Engineer: What is the target?

Analyst: A bacterial DinB-like domain-containing protein. The site combines helices, loops and a stretch of strand, mixing aromatic side chains with charged ones.

Engineer: The target sequence is: MAGRNATASNAEAPQFPVGPFVPEDNYGPQRREEVIAEVVHAPAALRTSVRGLAPAQLEARYRNWTIRQIVHHIADSHLNAFIRFKLALTEDRPTIKPYDEGRWVTLDDSRVADIEPTLALLEALHTRWVGVLRAMTPEQFARTYFHPEAREEVTLAEALSNYAWHGRHHTAQILWVRRHRLGLAD

The starting 64-residue minibinder is: RESLMRFLRRRRNSQQGDDQPEIYERAEEALERVEAAEARGDDSEEAEERRRELRSLLMQIMNI

Structure prediction before any mutation:
Amino acid sequence: MAGRNATASNAEAPQFPVGPFVPEDNYGPQRREEVIAEVVHAPAALRTSVRGLAPAQLEARYRNWTIRQIVHHIADSHLNAFIRFKLALTEDRPTIKPYDEGRWVTLDDSRVADIEPTLALLEALHTRWVGVLRAMTPEQFARTYFHPEAREEVTLAEALSNYAWHGRHHTAQILWVRRHRLGLAD
Amino acid sequence: RESLMRFLRRRRNSQQGDDQPEIYERAEEALERVEAAEARGDDSEEAEERRRELRSLLMQIMNI
Repeated sequence: MAGRNATASNAEAPQFPVGPFVPEDNYGPQRREEVIAEVVHAPAALRTSVRGLAPAQLEARYRNWTIRQIVHHIADSHLNAFIRFKLALTEDRPTIKPYDEGRWVTLDDSRVADIEPTLALLEALHTRWVGVLRAMTPEQFARTYFHPEAREEVTLAEALSNYAWHGRHHTAQILWVRRHRLGLAD
Repeated sequence: RESLMRFLRRRRNSQQGDDQPEIYERAEEALERVEAAEARGDDSEEAEERRRELRSLLMQIMNI
């Protein structure tokens, strides 16, 4: 971990590097395209945030998670999101299966595996996901799924805004580690 | 609700969990306030704001 030398910052990682999530579920057509564009660009932003990092630098931590774990988590999260969208588009108020991301990142495919296959997966996944999003009607954005741990009914509009924020949030965590733990410019 | 509170406390205490234990504490406090408002039948605009705040925190925590 490179963040322990005399040039590394000891600043505490912020709680919300891009601000907290604010739910949004009432889109006009222009706002819908803006949020979808965030999803379009998220894989490239993630790839840029890790560009040039050596394998050892991927072990630098934001808080509990390494950069490596954050990269794999984004893909795991968005795989689940893609499935939840298709369930809600084809079933009436389906109950989704939650997952324990804290335990998922301890598996070797997240803890030690090369990130390049995951970056490529996320790019392909978002290509398909954006296709789904752009074909949806306003009525389809009002469709819901049920999250049994949160005990919340979630509209696809709310889910879209959450996952657009989620991509920005985690990429910003990586950029913060680059600057403050690794001493690197963006 | 009891299950939700126990879930939030378990996630806050996990060493392999989320990077931000403070968000779970905020969610627990928000849930307590929502439950209290519901128990007394409070339908005010302030009570609705508390429900929106809880929902926002849950969506951040659970990647909903």

Analyst: Every structure and binding effect here is a computed prediction rather than a measurement. Each trial is compared with the template, the best design so far.

Engineer: What does R1I do, in the binder's opening loop?

Analyst: It is predicted to be tolerated, and the template stays. Both side chains only graze target R151, so this position probably contributes little.

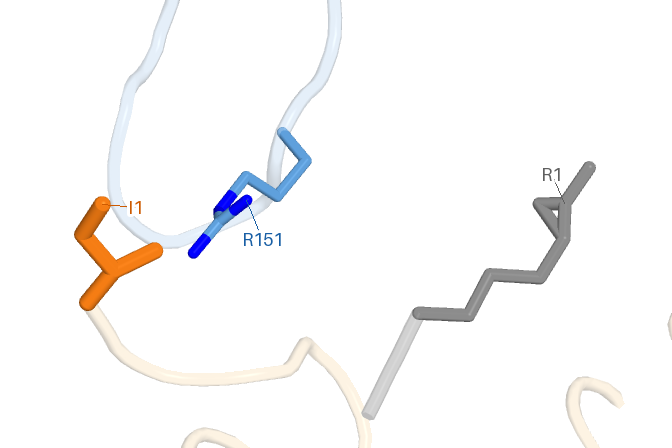
R1I beside target R151, with the old binder overlaid on the new pose, the old side chain gray, the new orange and target residues blue. Only one of the repeated predictions is pictured each time, with dashes for its possible hydrogen bonds; only those that persist from model to model count as bonds in the text.

Engineer: And E22Y with I23F, in helix 3?

Analyst: The pair is predicted to be neutral and is not kept. Binder position 22 trades a salt bridge with target R63 for packing against it, and leaves target Q15. Binder F23 retains target F16 and picks up that glutamine, perhaps compensating.

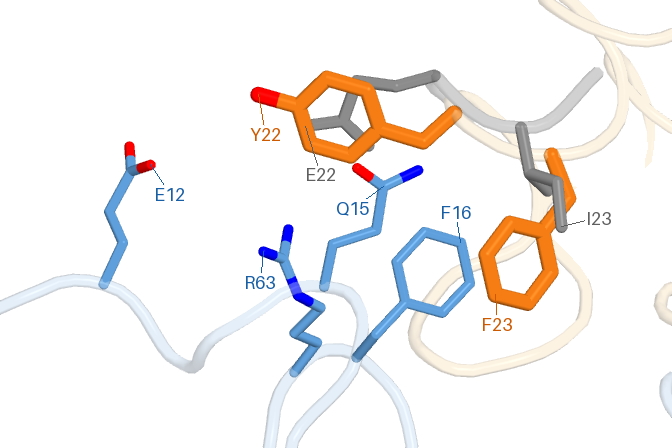
E22Y and I23F with target Q15, F16 and R63.

Engineer: What about I23L alone?

Analyst: Leucine is predicted to be tolerated, leaving the template unchanged. Like isoleucine, it rests against target F16, which seems to accept either hydrophobic shape.

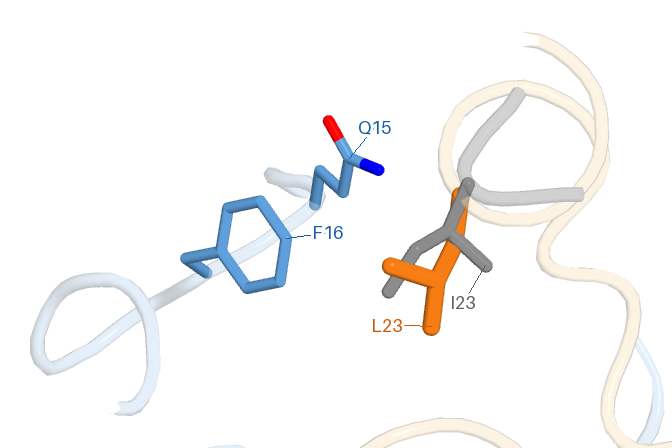
I23L with target Q15 and F16.

Engineer: How does D19M fare, in helix 2?

Analyst: It is predicted to be advantageous and becomes the template. Aspartate lay against target R63 and N64, with a backbone hydrogen bond to R63. Methionine instead reaches target F16, plausibly a good partner for a flexible nonpolar chain. Binder D18 also gains a hydrogen bond to target H169.

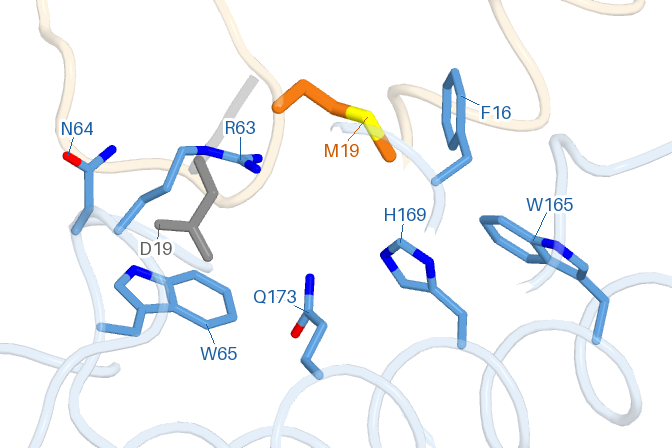
D19M with target F16, R63, N64 and H169.

Engineer: And M59Q, in helix 4?

Analyst: This mutation is predicted to be damaging, so methionine stays. Glutamine keeps the contact with target F21 and the backbone hydrogen bond to target N162, but loses packing on target E158. A polar amide probably suits the aromatic neighbor less well.

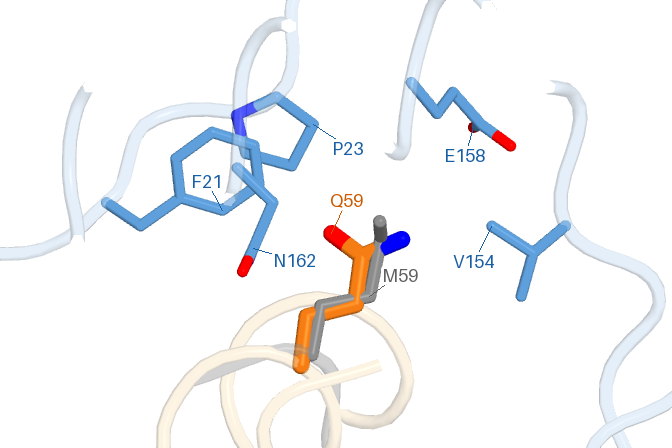
M59Q with target F21, E158 and N162.

Engineer: What happens with R10W in helix 1 and R55Q in helix 4?

Analyst: Together they are predicted to be severely damaging and are dropped. In the template, binder R10 forms a salt bridge with target D100, and binder R55 with target E152 and E158. Removing positive charge opposite these acids may be responsible, but the mutant has no reliable placement, and neither mutation can be singled out.

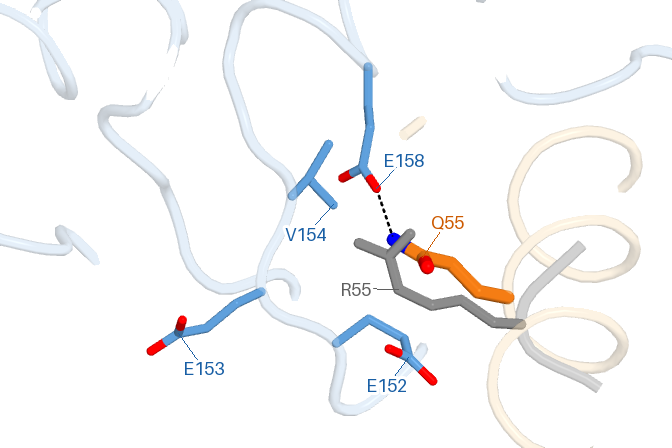
R55Q with target E152, E153, V154 and E158.

Engineer: What about L4W, in helix 1?

Analyst: The prediction is strongly damaging, and leucine remains. It only brushes target E149, A150 and R151, whereas tryptophan hydrogen-bonds to the E149 backbone and presses against the other two. Binder N63, however, loses target Y99, E101 and H147. The bulky ring may displace the binder, though the local contacts don't explain so large a penalty.

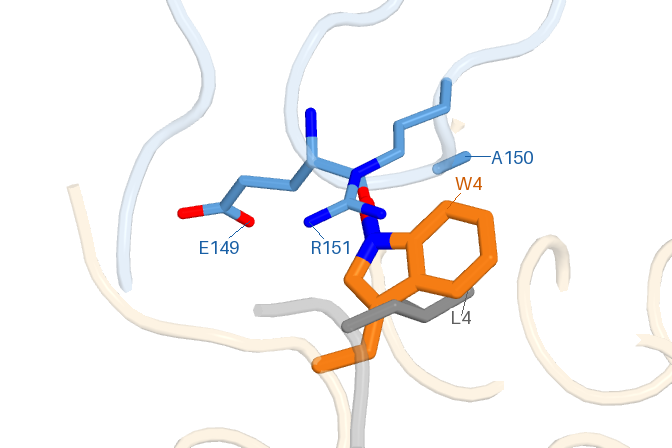
L4W with target E149, A150 and R151.

Engineer: And I23N with Q60E, in helices 3 and 4?

Analyst: This combination is predicted to be damaging and is set aside. Asparagine largely gives up isoleucine's packing on target Q15 and F16. Binder E60 preserves glutamine's contacts with target F16, P20 and F21, but puts a charge against nonpolar surface. Either could be costly.

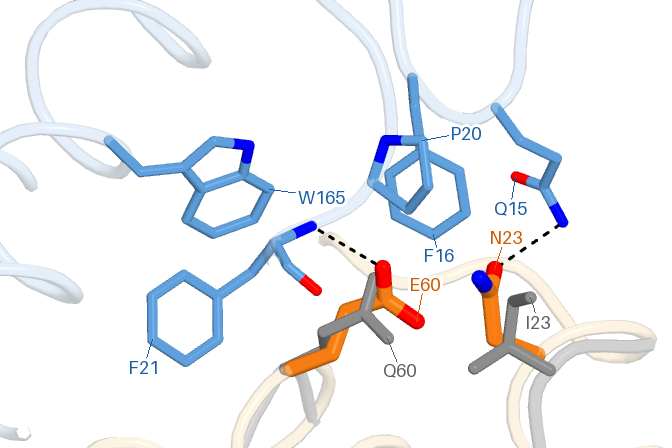
I23N and Q60E with target Q15, F16, P20 and F21.

Engineer: What does N63D do, in the binder's closing loop?

Analyst: No real change is predicted, so the template holds. Aspartate keeps hydrogen bonds to target Y99 and R84, loses those to target E101 and H147, and gains one to target S77. These polar partners appear exchangeable.

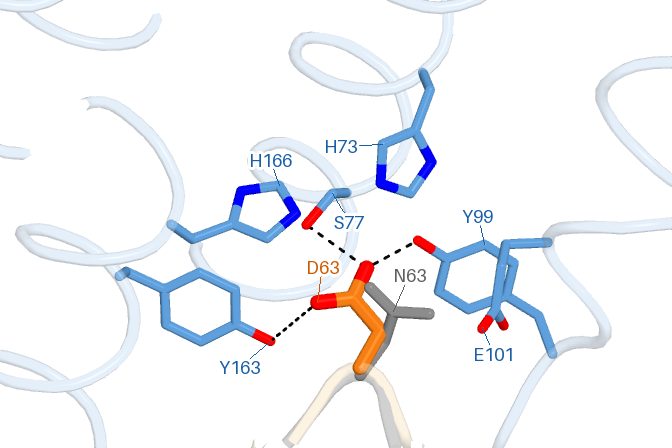
N63D with target S77, Y99 and E101.

Engineer: How about R11E in helix 1, with Q20L in the loop after helix 2?

Analyst: They are predicted to be damaging and are not adopted. Binder R11 forms salt bridges with target D100 and E101, while glutamate finds no lasting partner. Leucine keeps glutamine's packing on target Q15 and R63. Charge repulsion is the likelier cause, though it isn't isolated.

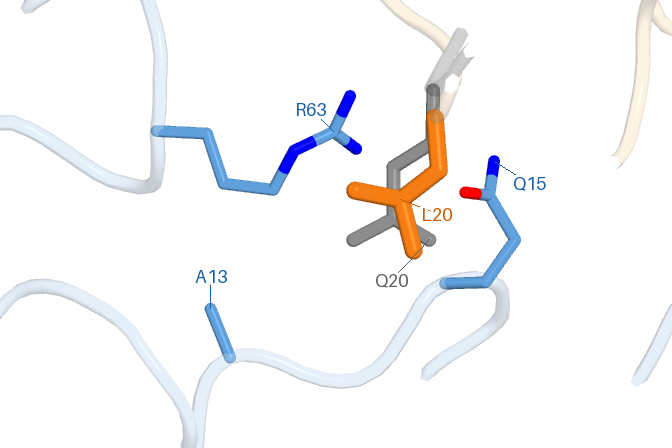
Q20L with target A13, Q15 and R63.

Engineer: And M59L?

Analyst: Leucine is predicted to be advantageous and joins the template. It keeps target F21 and adds target P23, while giving up target E158 and N162. Since glutamine also loses E158 yet fares worse, nonpolar fit against the two rings probably matters more.

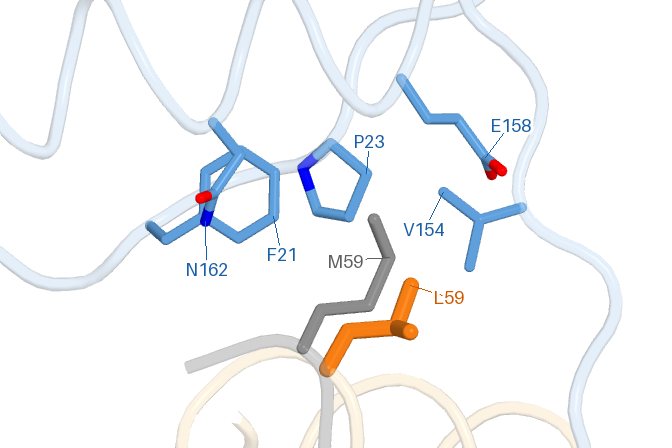
M59L with target F21, P23, E158 and N162.

Engineer: What about R11N with Q20D?

Analyst: The pair is predicted to be heavily damaging and is discarded. Binder R11 only skims the target in this template, and asparagine makes no consistent contact. Binder D20 trades packing on target Q15 and R63 for a salt bridge with R63. Elsewhere, hydrogen bonds to target N64, R151 and H169 disappear. The local changes don't readily explain the size of the loss.

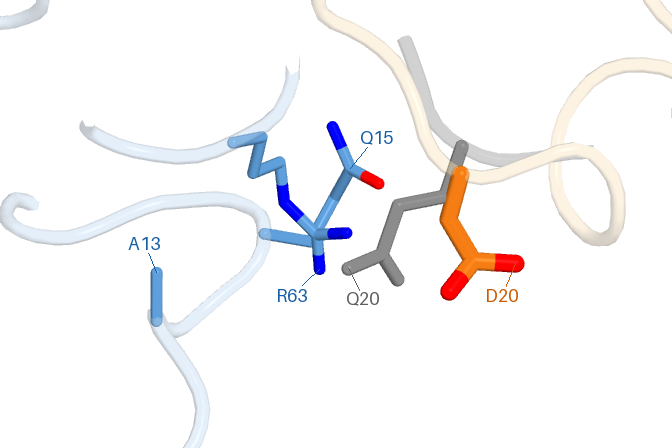
Q20D with target A13, Q15 and R63.

Engineer: And D18Q, in helix 2, with Q20Y?

Analyst: These are predicted to be advantageous, and both enter the template. The binder shifts. Its position 18 leaves target W65, H169, H170 and Q173 for target N64. Binder Y20 leaves target R63, packs against target Q15, F16 and H169, and takes over hydrogen bonding to H169 and Q173. A ring bearing a hydroxyl seems suited to this mixed surface, but the credit belongs to the pair.

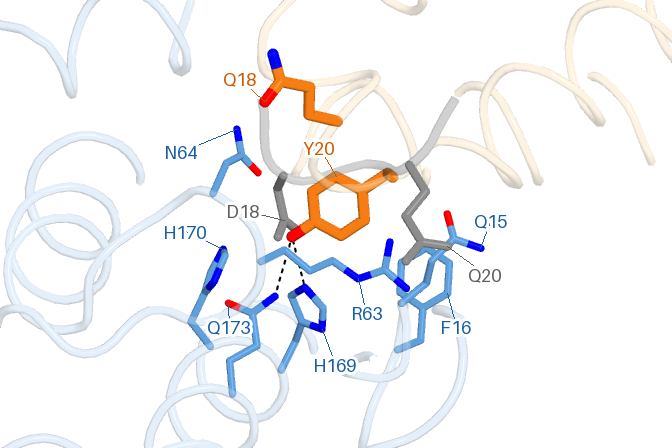
D18Q and Q20Y with target Q15, F16, N64, H169 and Q173.

Engineer: What about M62I at the end of helix 4, with I64L at the binder's terminus?

Analyst: Again the predicted effect is advantageous, and both are carried forward. Binder I62 keeps target H147 but loses target A150 and V154. Binder L64 keeps target W165 and backbone hydrogen bonds to target H73 and H170, adding packing on target F16 and a backbone bond to target H166. Leucine may fit these aromatics better, though neither mutation appears alone.

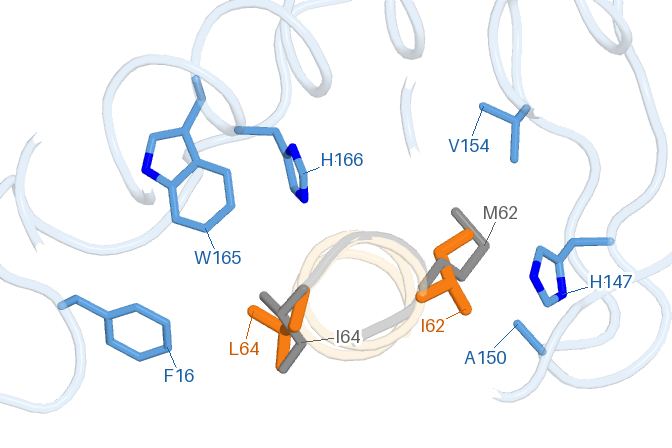
M62I and I64L with target F16, H147, W165 and H166.

Engineer: And Q15L, in helix 2, with L59D?

Analyst: That pairing is predicted to be very damaging, so the template stands. Binder L15 still touches target N64, W65 and G102 and adds target T106, but loses glutamine's side-chain hydrogen bonds. Binder D59 abandons target P23 and N162 and sits near the negative target E158. Repulsion is a plausible contributor, although both mutations may matter.

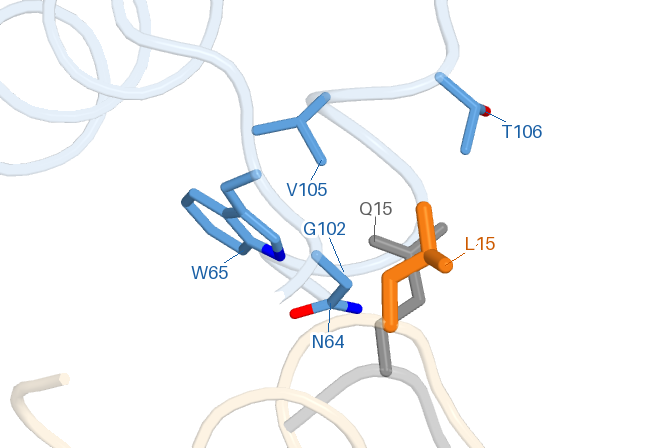
Q15L with target N64, W65, G102 and T106.

Engineer: Which design is best overall?

Analyst: The one carrying D18Q, D19M, Q20Y, L59, I62 and L64 in place of the starting residues. It is predicted to bind far better than the start, with a confidently modelled interface.

Its sequence is: RESLMRFLRRRRNSQQGQMYPEIYERAEEALERVEAAEARGDDSEEAEERRRELRSLLLQIINL

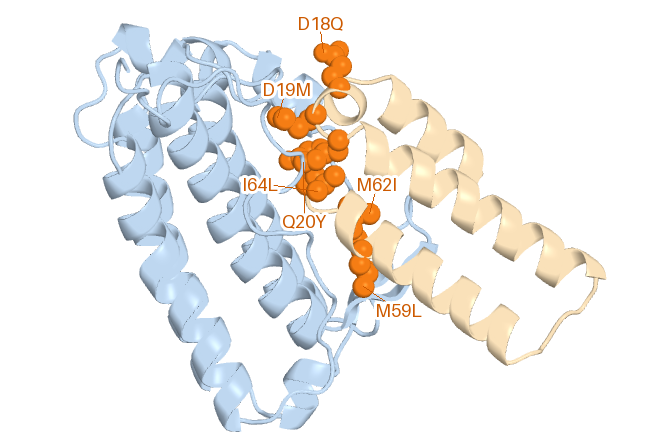
The final complex, with the target pale blue, the binder pale orange and side chains that differ from the start as orange spheres.

Engineer: So what does this target want from a binder?

Analyst: The predictions favor nonpolar packing flanked by well-matched polar groups. The clearest cases are binder L59, near target F21 and P23, and binder M19, which ends up against target Y62, R63 and W65. Evidence from paired mutations supports hydrophobic residues at binder positions 23 and 64 around target F16, and tyrosine at 20 reaching target H169 and Q173. Binder Q18 and I62 accompany those gains.

More tentatively, they favor keeping binder R10, R11 and R55 opposite the target's acids, and glutamine at binder positions 15 and 60. Binder position 63 accepts asparagine or aspartate. They disfavor tryptophan at binder position 4, glutamine at 59 and, probably, negative charge at 11 or 59.